Reading a nanobody interface on a bacterial AAA domain

The target was a bacterial AAA domain-containing protein, with this sequence: MPYISRSLEPVLERAAREFPAVVLTGARQTGKTTLLQHLFGDRYRYVSLETPDILSAASADPRGFLQLYAPPVILDEVQNAPNLLPYIKEYIDARRERKGQFILPRNRSGEGARLYPVVRQLRADL

The starting binder was a nanobody of 122 residues: QVQLQESGGGLVQPGGSLRLSCSASGSSVIILSAGWYRQALGKQRELVANIKGLGSTNYIDSVKGRFTISRDNAKNMVYLQMNSLKPEDTAVYFCNARAFDKAKAGYAQDYWGQGTQVTVSS

Structure prediction before any mutation:
Amino acid sequence: MPYISRSLEPVLERAAREFPAVVLTGARQTGKTTLLQHLFGDRYRYVSLETPDILSAASADPRGFLQLYAPPVILDEVQNAPNLLPYIKEYIDARRERKGQFILPRNRSGEGARLYPVVRQLRADL
Amino acid sequence: QVQLQESGGGLVQPGGSLRLSCSASGSSVIILSAGWYRQALGKQRELVANIKGLGSTNYIDSVKGRFTISRDNAKNMVYLQMNSLKPEDTAVYFCNARAFDKAKAGYAQDYWGQGTQVTVSS
């Protein structure tokens, strides 16, 4: 039973209540997705930007993409669609009092998100 | 669409054992939590055992100590080991799972398998 999973849950839940977006970074394990689905899967739509059709839609029409997959949303692998990032920021800036709009899991340790300062970076390493 | 597939049912004598398996169709589907239900002829479907995403398990009293639910995360499989089977365990057994398709946008949802018959008789 991993200690990190239990200690990270209340931190993630608090971050989602306090910030418009939360970045969760960690090792290449799929445990981040399972943790996020356990905590947020009822309230957050899961969208992976690894999927070619989804990635193509995000790249071709970022504003339409965010209308279709409106917050609250988990956008996995958001770095695959860098054109989307300015529109995520615009969405957040227009709604700064709304917390928990985006959850952005990333697979590489140490990579920062370009959305900061309005987000809190968390690590999901063991 | 996510589809769950049970296997391992059959005919067995009292005191025997069976192992039920449940897998999700599609390489991109992930099972988050799961349970086994059963429905005997003329009765309502009832929970038998479940396993939550963090590994905690629950059992109904009539199977406690005889049945074990487990999961294999690497294979995305859920099992029900049924030992010391009794005639009253005769039922159609259904896998239920909370799952999502990683390749598609959406929510985690509950899915049901079609069921597998377990018959305990001499």

The site combined a helical stretch of the target, Thr33 to Arg43, with the neighboring strand, Arg45 to Ser48, and nearby loops. Binder Leu32 in CDR1 rested on target Thr34 and Gln37, and Leu54 in CDR2 on His38. CDR3 supplied the rest, including a salt bridge from Arg98 to target Asp42 and several contacts along the strand. Numbering runs sequentially along each chain and follows no antibody scheme.

All structures and all shifts in binding were computed, and none was checked by measurement. Every swap was made in the binder, and each design was compared with the parent, the best design up to that point.

Swapped into the starting binder, alanine 108 to leucine in CDR3 was predicted to boost binding. Alanine had only grazed target Gln37 and Gly41, whereas leucine packed against Gly41. A glycine leaves its backbone exposed, and the longer side chain plausibly covered it. The backbone hydrogen bond from binder Ala103 to target Thr51 was lost, but the design still became the parent.

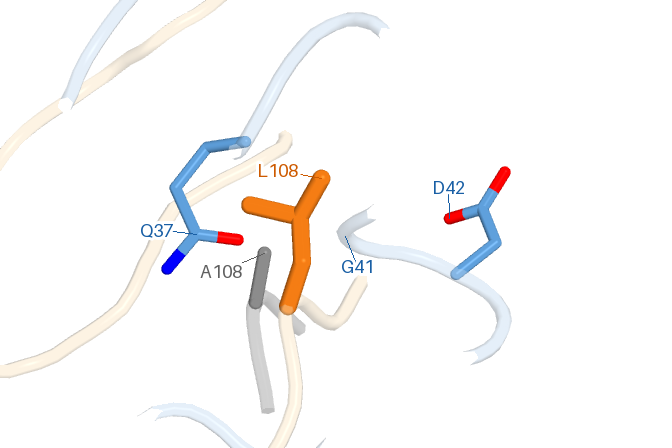
Alanine 108 to leucine near target Gln37, Gly41 and Asp42, with the old side chain gray, the new one orange and target residues blue. Only one of the repeated predictions is pictured each time, with dashes for its possible hydrogen bonds; only those that persist from model to model count as bonds in the text.

Tyrosine 107 to asparagine, also in CDR3, was likely a large setback. The tyrosine had lain against target Tyr44 and Arg45, and the variant could not be placed reliably on the target. Asparagine is short and polar, so it probably could not replace the broad face of the ring.

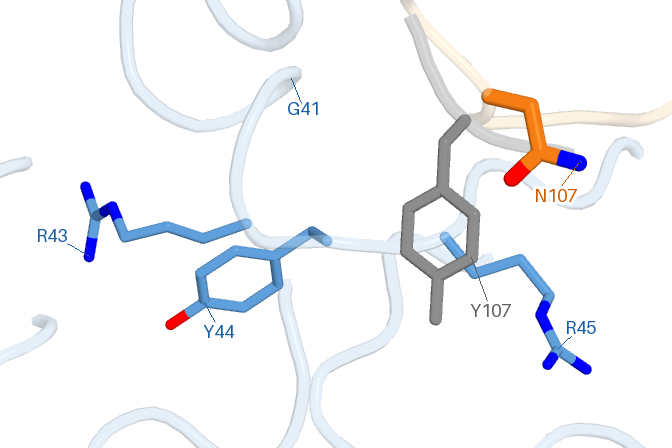
Tyrosine 107 to asparagine, overlaid on the parent's pose beside target Tyr44 and Arg45.

Introduced together, glycine 53 to leucine in CDR2 and tyrosine 107 to phenylalanine were a predicted setback for binding. Gly53 had made no lasting contact, while leucine reached target Tyr3 and Thr34. Phe107 kept the packing on Tyr44 and Arg45, and binder Ala103 regained its bond to Thr51. The added contacts did not explain the decline, and the parent stayed.

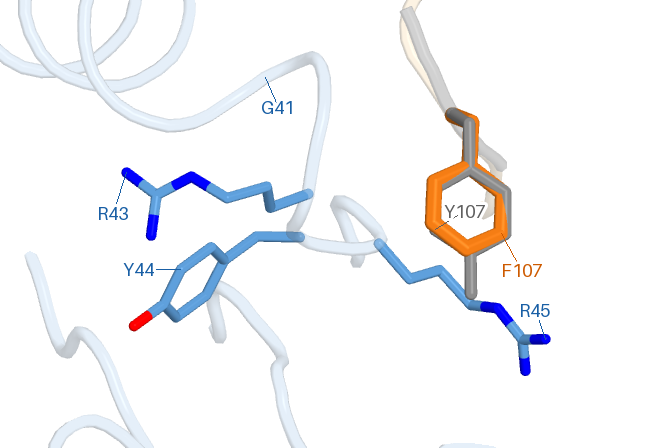
Tyrosine 107 to phenylalanine, one swap of the pair, beside target Arg43, Tyr44 and Arg45.

Tyrosine 107 to phenylalanine, when placed alone in the parent, left predicted binding about where it was. The ring still met target Tyr44 and Arg45, and the Ala103 bond returned again. The hydroxyl therefore seemed dispensable, which pointed to Leu53 as the likely cost in the previous design. The parent kept its tyrosine.

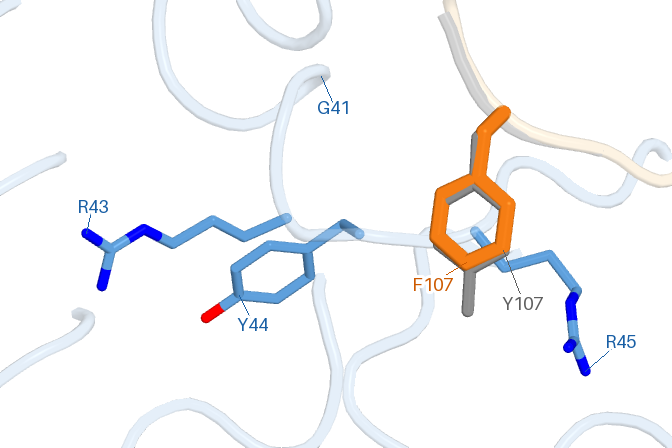
Tyrosine 107 to phenylalanine alone, with target Gly41, Arg43, Tyr44 and Arg45.

The computed affinity of the phenylalanine 100 to tryptophan variant came out far behind the parent's. Phe100, in CDR3, had sat among target Thr33, Gln37 and Tyr46, bridging helix and strand. With tryptophan, no dependable binding arrangement emerged. Both residues are aromatic, so the larger double ring may simply have been the wrong shape for that space.

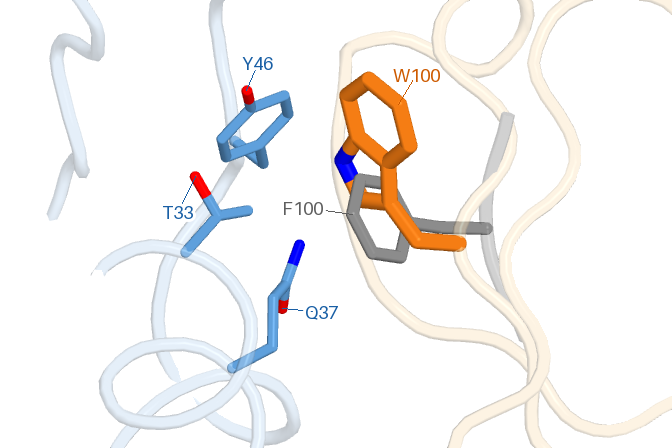
Phenylalanine 100 to tryptophan, overlaid on the parent's pose among target Thr33, Gln37 and Tyr46.

Made together in CDR3, phenylalanine 100 to leucine and glycine 106 to alanine were predicted to impair binding severely. The complex became too uncertain to read. Leucine removed the flat ring from beside target Tyr46, and alanine added a methyl group where Gly106 had formed a backbone-to-backbone hydrogen bond with that same residue. Either swap could have been responsible.

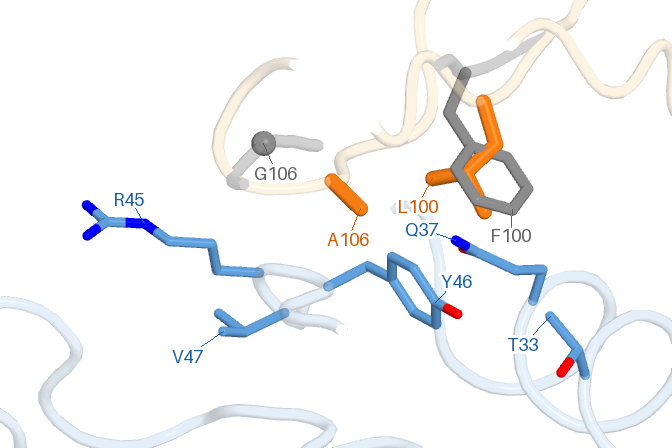
Phenylalanine 100 to leucine and glycine 106 to alanine, overlaid on the parent's pose near target Thr33, Gln37 and Tyr46.

Leucine 54 to isoleucine in CDR2 was likely a wash. In this parent Leu54 lay against target Tyr3, and isoleucine did the same, while binder Ala103 recovered its bond to Thr51. The two side chains share size and nonpolar character, and their different branching apparently mattered little. Leucine was retained.

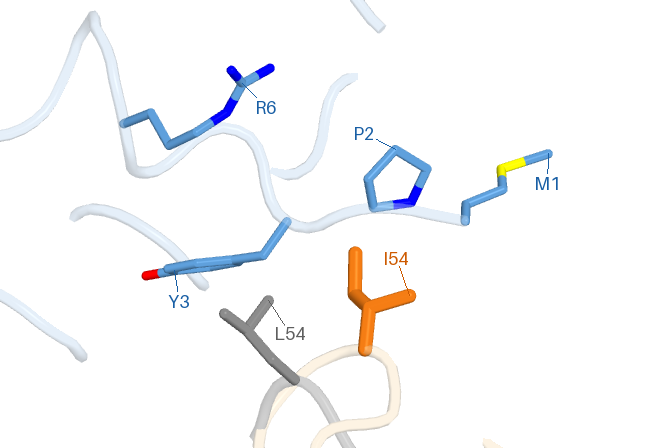
Leucine 54 to isoleucine beside target Pro2, Tyr3 and Arg6.

Introduced as a pair, isoleucine 30 to arginine in CDR1 and glycine 106 to phenylalanine were a major predicted setback, with no credible placement on the target. Ile30 had held no stable contact, whereas Gly106 had bonded to the backbone of target Tyr46. A bulky ring might have pushed those backbones apart, although an effect of the new charge on CDR1 could not be excluded.

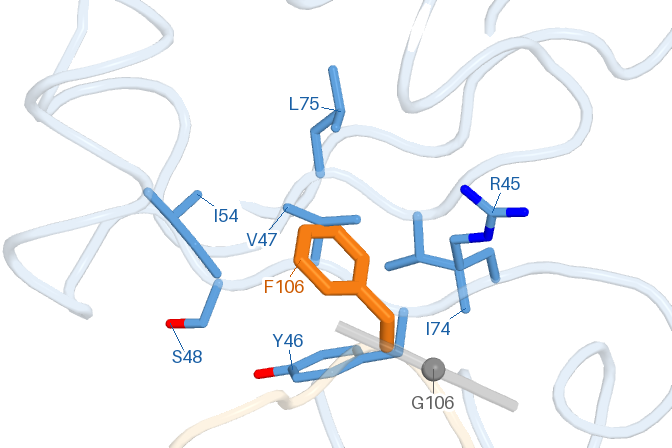
Glycine 106 to phenylalanine, overlaid on the parent's pose near target Arg45, Tyr46, Val47 and Ile54.

Phenylalanine 100 to serine, when placed in the parent, shifted predicted binding sharply for the worse. No reliable complex was obtained. A small polar side chain would leave the space among target Thr33, Gln37 and Tyr46 largely empty. Since both a larger and a smaller residue had fared badly alone, the position seemed to need a close fit.

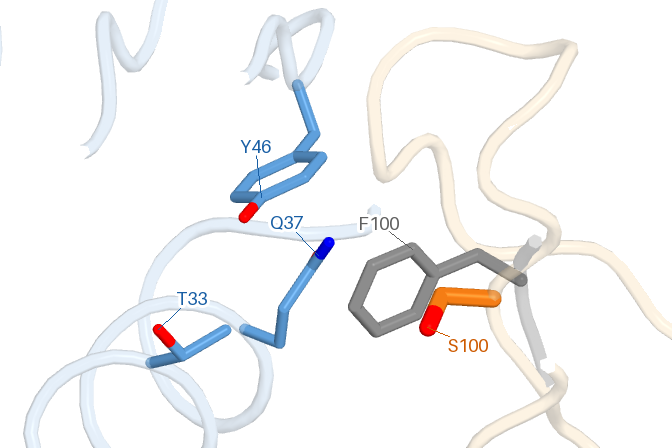
Phenylalanine 100 to serine, overlaid on the parent's pose with target Thr33, Gln37 and Tyr46.

The modelled affinity of the leucine 54 to glycine variant fell far behind, and its position on the target was unresolved. Glycine removed the side chain that had touched target Tyr3 and could also have loosened CDR2. Given that isoleucine was tolerated, nonpolar bulk appeared to be what this position supplied.

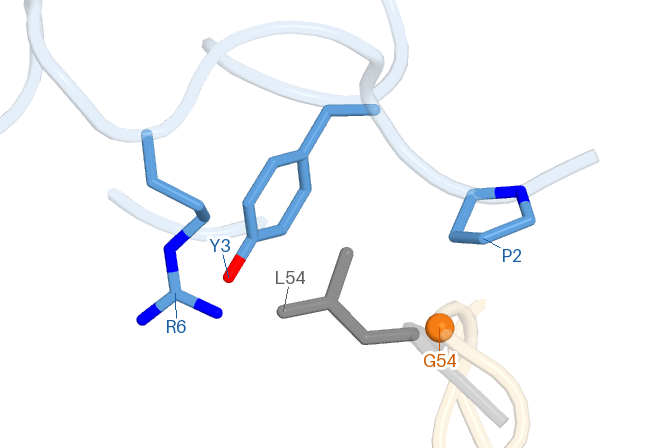
Leucine 54 to glycine, overlaid on the parent's pose near target Pro2, Tyr3 and Arg6.

Swapped in together, alanine 105 to valine and glycine 106 to isoleucine were predicted to weaken binding greatly. Ala105 had nestled against target Tyr69, next to the bond between Gly106 and Tyr46, and the variant had no trustworthy bound structure. Two branched side chains may have crowded this close approach of CDR3. Every replacement of Gly106 had fared badly, but each came with a second swap.

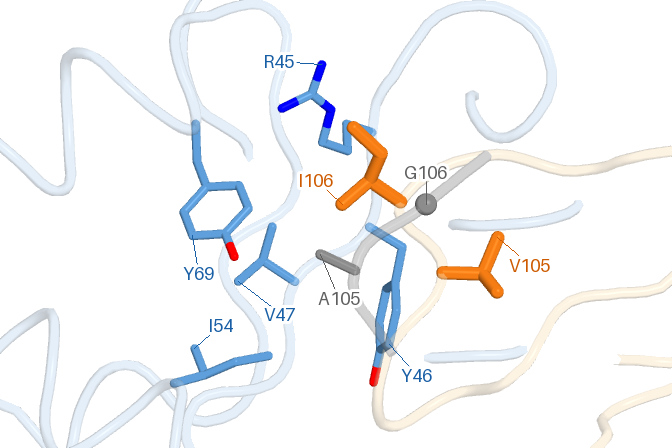
Alanine 105 to valine and glycine 106 to isoleucine, overlaid on the parent's pose near target Tyr46, Val47 and Tyr69.

Glycine 53 to tyrosine was likely an improvement. Where glycine had offered no lasting contact, tyrosine packed on target Thr34 and His38 and formed a hydrogen bond with Glu9. Leucine had also added bulk here without apparent benefit, so the gain probably came from a flat ring carrying a polar tip. This design became the parent, with Leu108 and Tyr53.

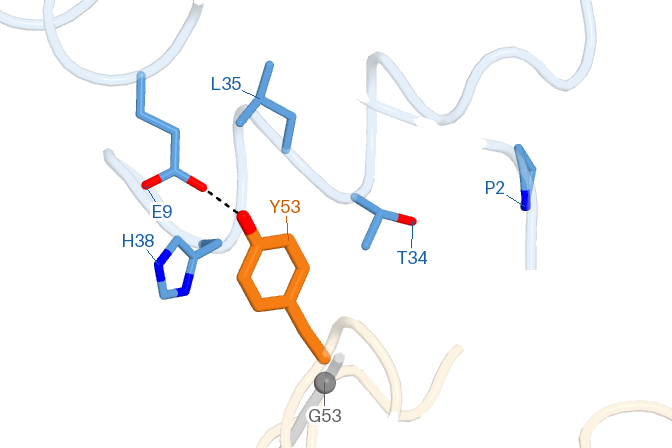
Glycine 53 to tyrosine among target Glu9, Thr34, Leu35 and His38.

Introduced into this parent, leucine 54 to glycine with leucine 108 to phenylalanine was a large setback for predicted binding, and the binder found no convincing placement. In the parent, Leu54 now rested on target Arg6, while Leu108 touched Gln37 and Gly41 and bonded to the Gly41 backbone. Gly54 alone had already been very damaging, so little could be learned about Phe108.

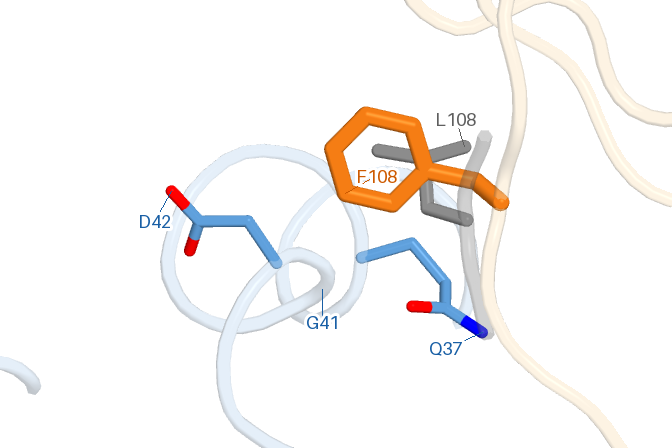
Leucine 108 to phenylalanine near target Gln37, Gly41 and Asp42.

Leucine 32 to tyrosine and tyrosine 107 to isoleucine, when combined in the parent, moved computed binding strongly in the unfavorable direction. Leu32 had fitted against target Thr34, Gln37 and His38, and Tyr107 had covered Arg43, Tyr44 and Arg45. The variant's contacts could not be established. Crowding at the helix, loss of the ring at the strand, or both could have been the cause.

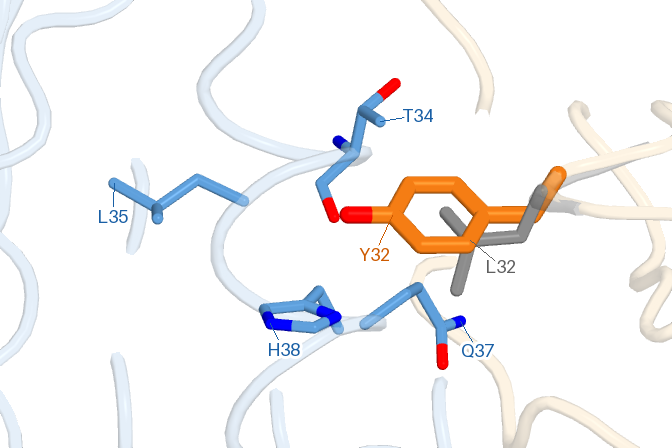
Leucine 32 to tyrosine, overlaid on the parent's pose against target Thr34, Gln37 and His38.

The expected affinity of a variant carrying tyrosine 53 to asparagine and tyrosine 107 to tryptophan came out far behind. Again no secure arrangement was found. Asparagine was probably too short to reach target Glu9 while covering Thr34 and His38, and tryptophan may have been too wide for the surface from Arg43 to Arg45. The two effects could not be separated.

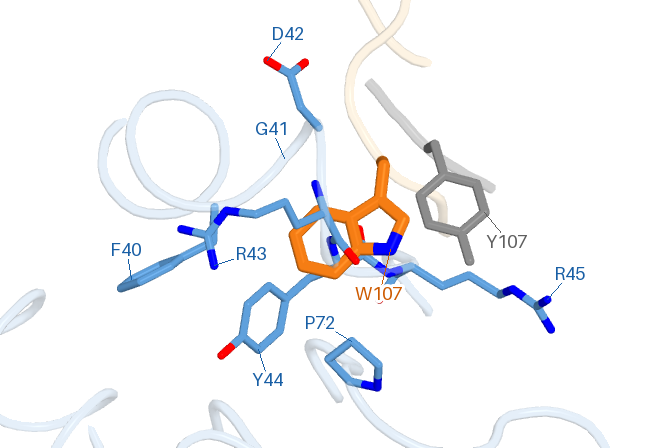
Tyrosine 107 to tryptophan, overlaid on the parent's pose beside target Arg43, Tyr44 and Arg45.

Swapped into the parent together, leucine 32 to isoleucine and arginine 98 to lysine were predicted to strengthen binding. Ile32 kept the contacts with target Thr34, Gln37 and His38. Lys98 gave up the salt bridge to Asp42 and found no stable partner, while binder Tyr53 gained packing on Glu9 and Leu35. A better seating against the helices may have outweighed the lost bridge, but neither swap could be credited alone. Both were kept.

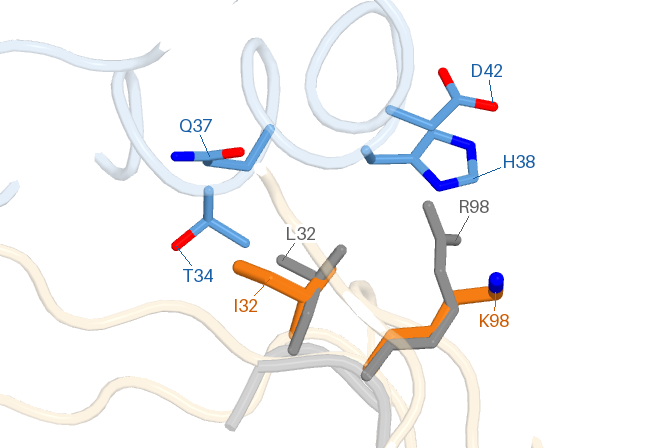
Leucine 32 to isoleucine and arginine 98 to lysine, with target Thr34, Gln37, His38 and Asp42.

That design, carrying Ile32, Tyr53, Lys98 and Leu108, was the best overall. It was predicted to bind far better than the starting nanobody, with moderate confidence in the modelled interface. Its sequence was: QVQLQESGGGLVQPGGSLRLSCSASGSSVIIISAGWYRQALGKQRELVANIKYLGSTNYIDSVKGRFTISRDNAKNMVYLQMNSLKPEDTAVYFCNAKAFDKAKAGYLQDYWGQGTQVTVSS

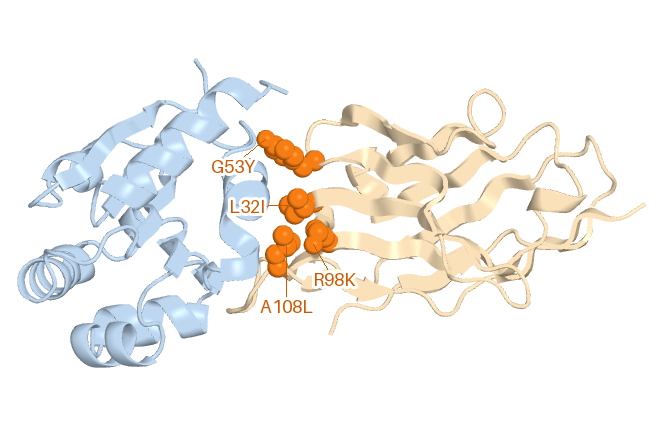
The whole final complex, with the target pale blue, the binder pale orange and side chains that differ from the start as orange spheres.

Along the target's strand, the predictions favored a closely fitted CDR3. They called for phenylalanine at binder position 100, among target Thr33, Gln37 and Tyr46, and a single aromatic ring, tyrosine or phenylalanine, at 107 against Tyr44 and Arg45. Leucine suited position 108 over target Gly41. Keeping Ala105 and Gly106 small looked prudent, preserving the backbone bond to Tyr46, though that evidence came only from paired swaps.

On the helical side, the predictions favored tyrosine at binder position 53, reaching target Glu9 across Thr34 and His38, with leucine or isoleucine at both 32 and 54. The salt bridge to target Asp42 appeared dispensable, and the bond to Thr51 came and went without tracking the outcomes. The choices to avoid were tryptophan or serine at 100, asparagine at 107, glycine at 54 and probably leucine at 53.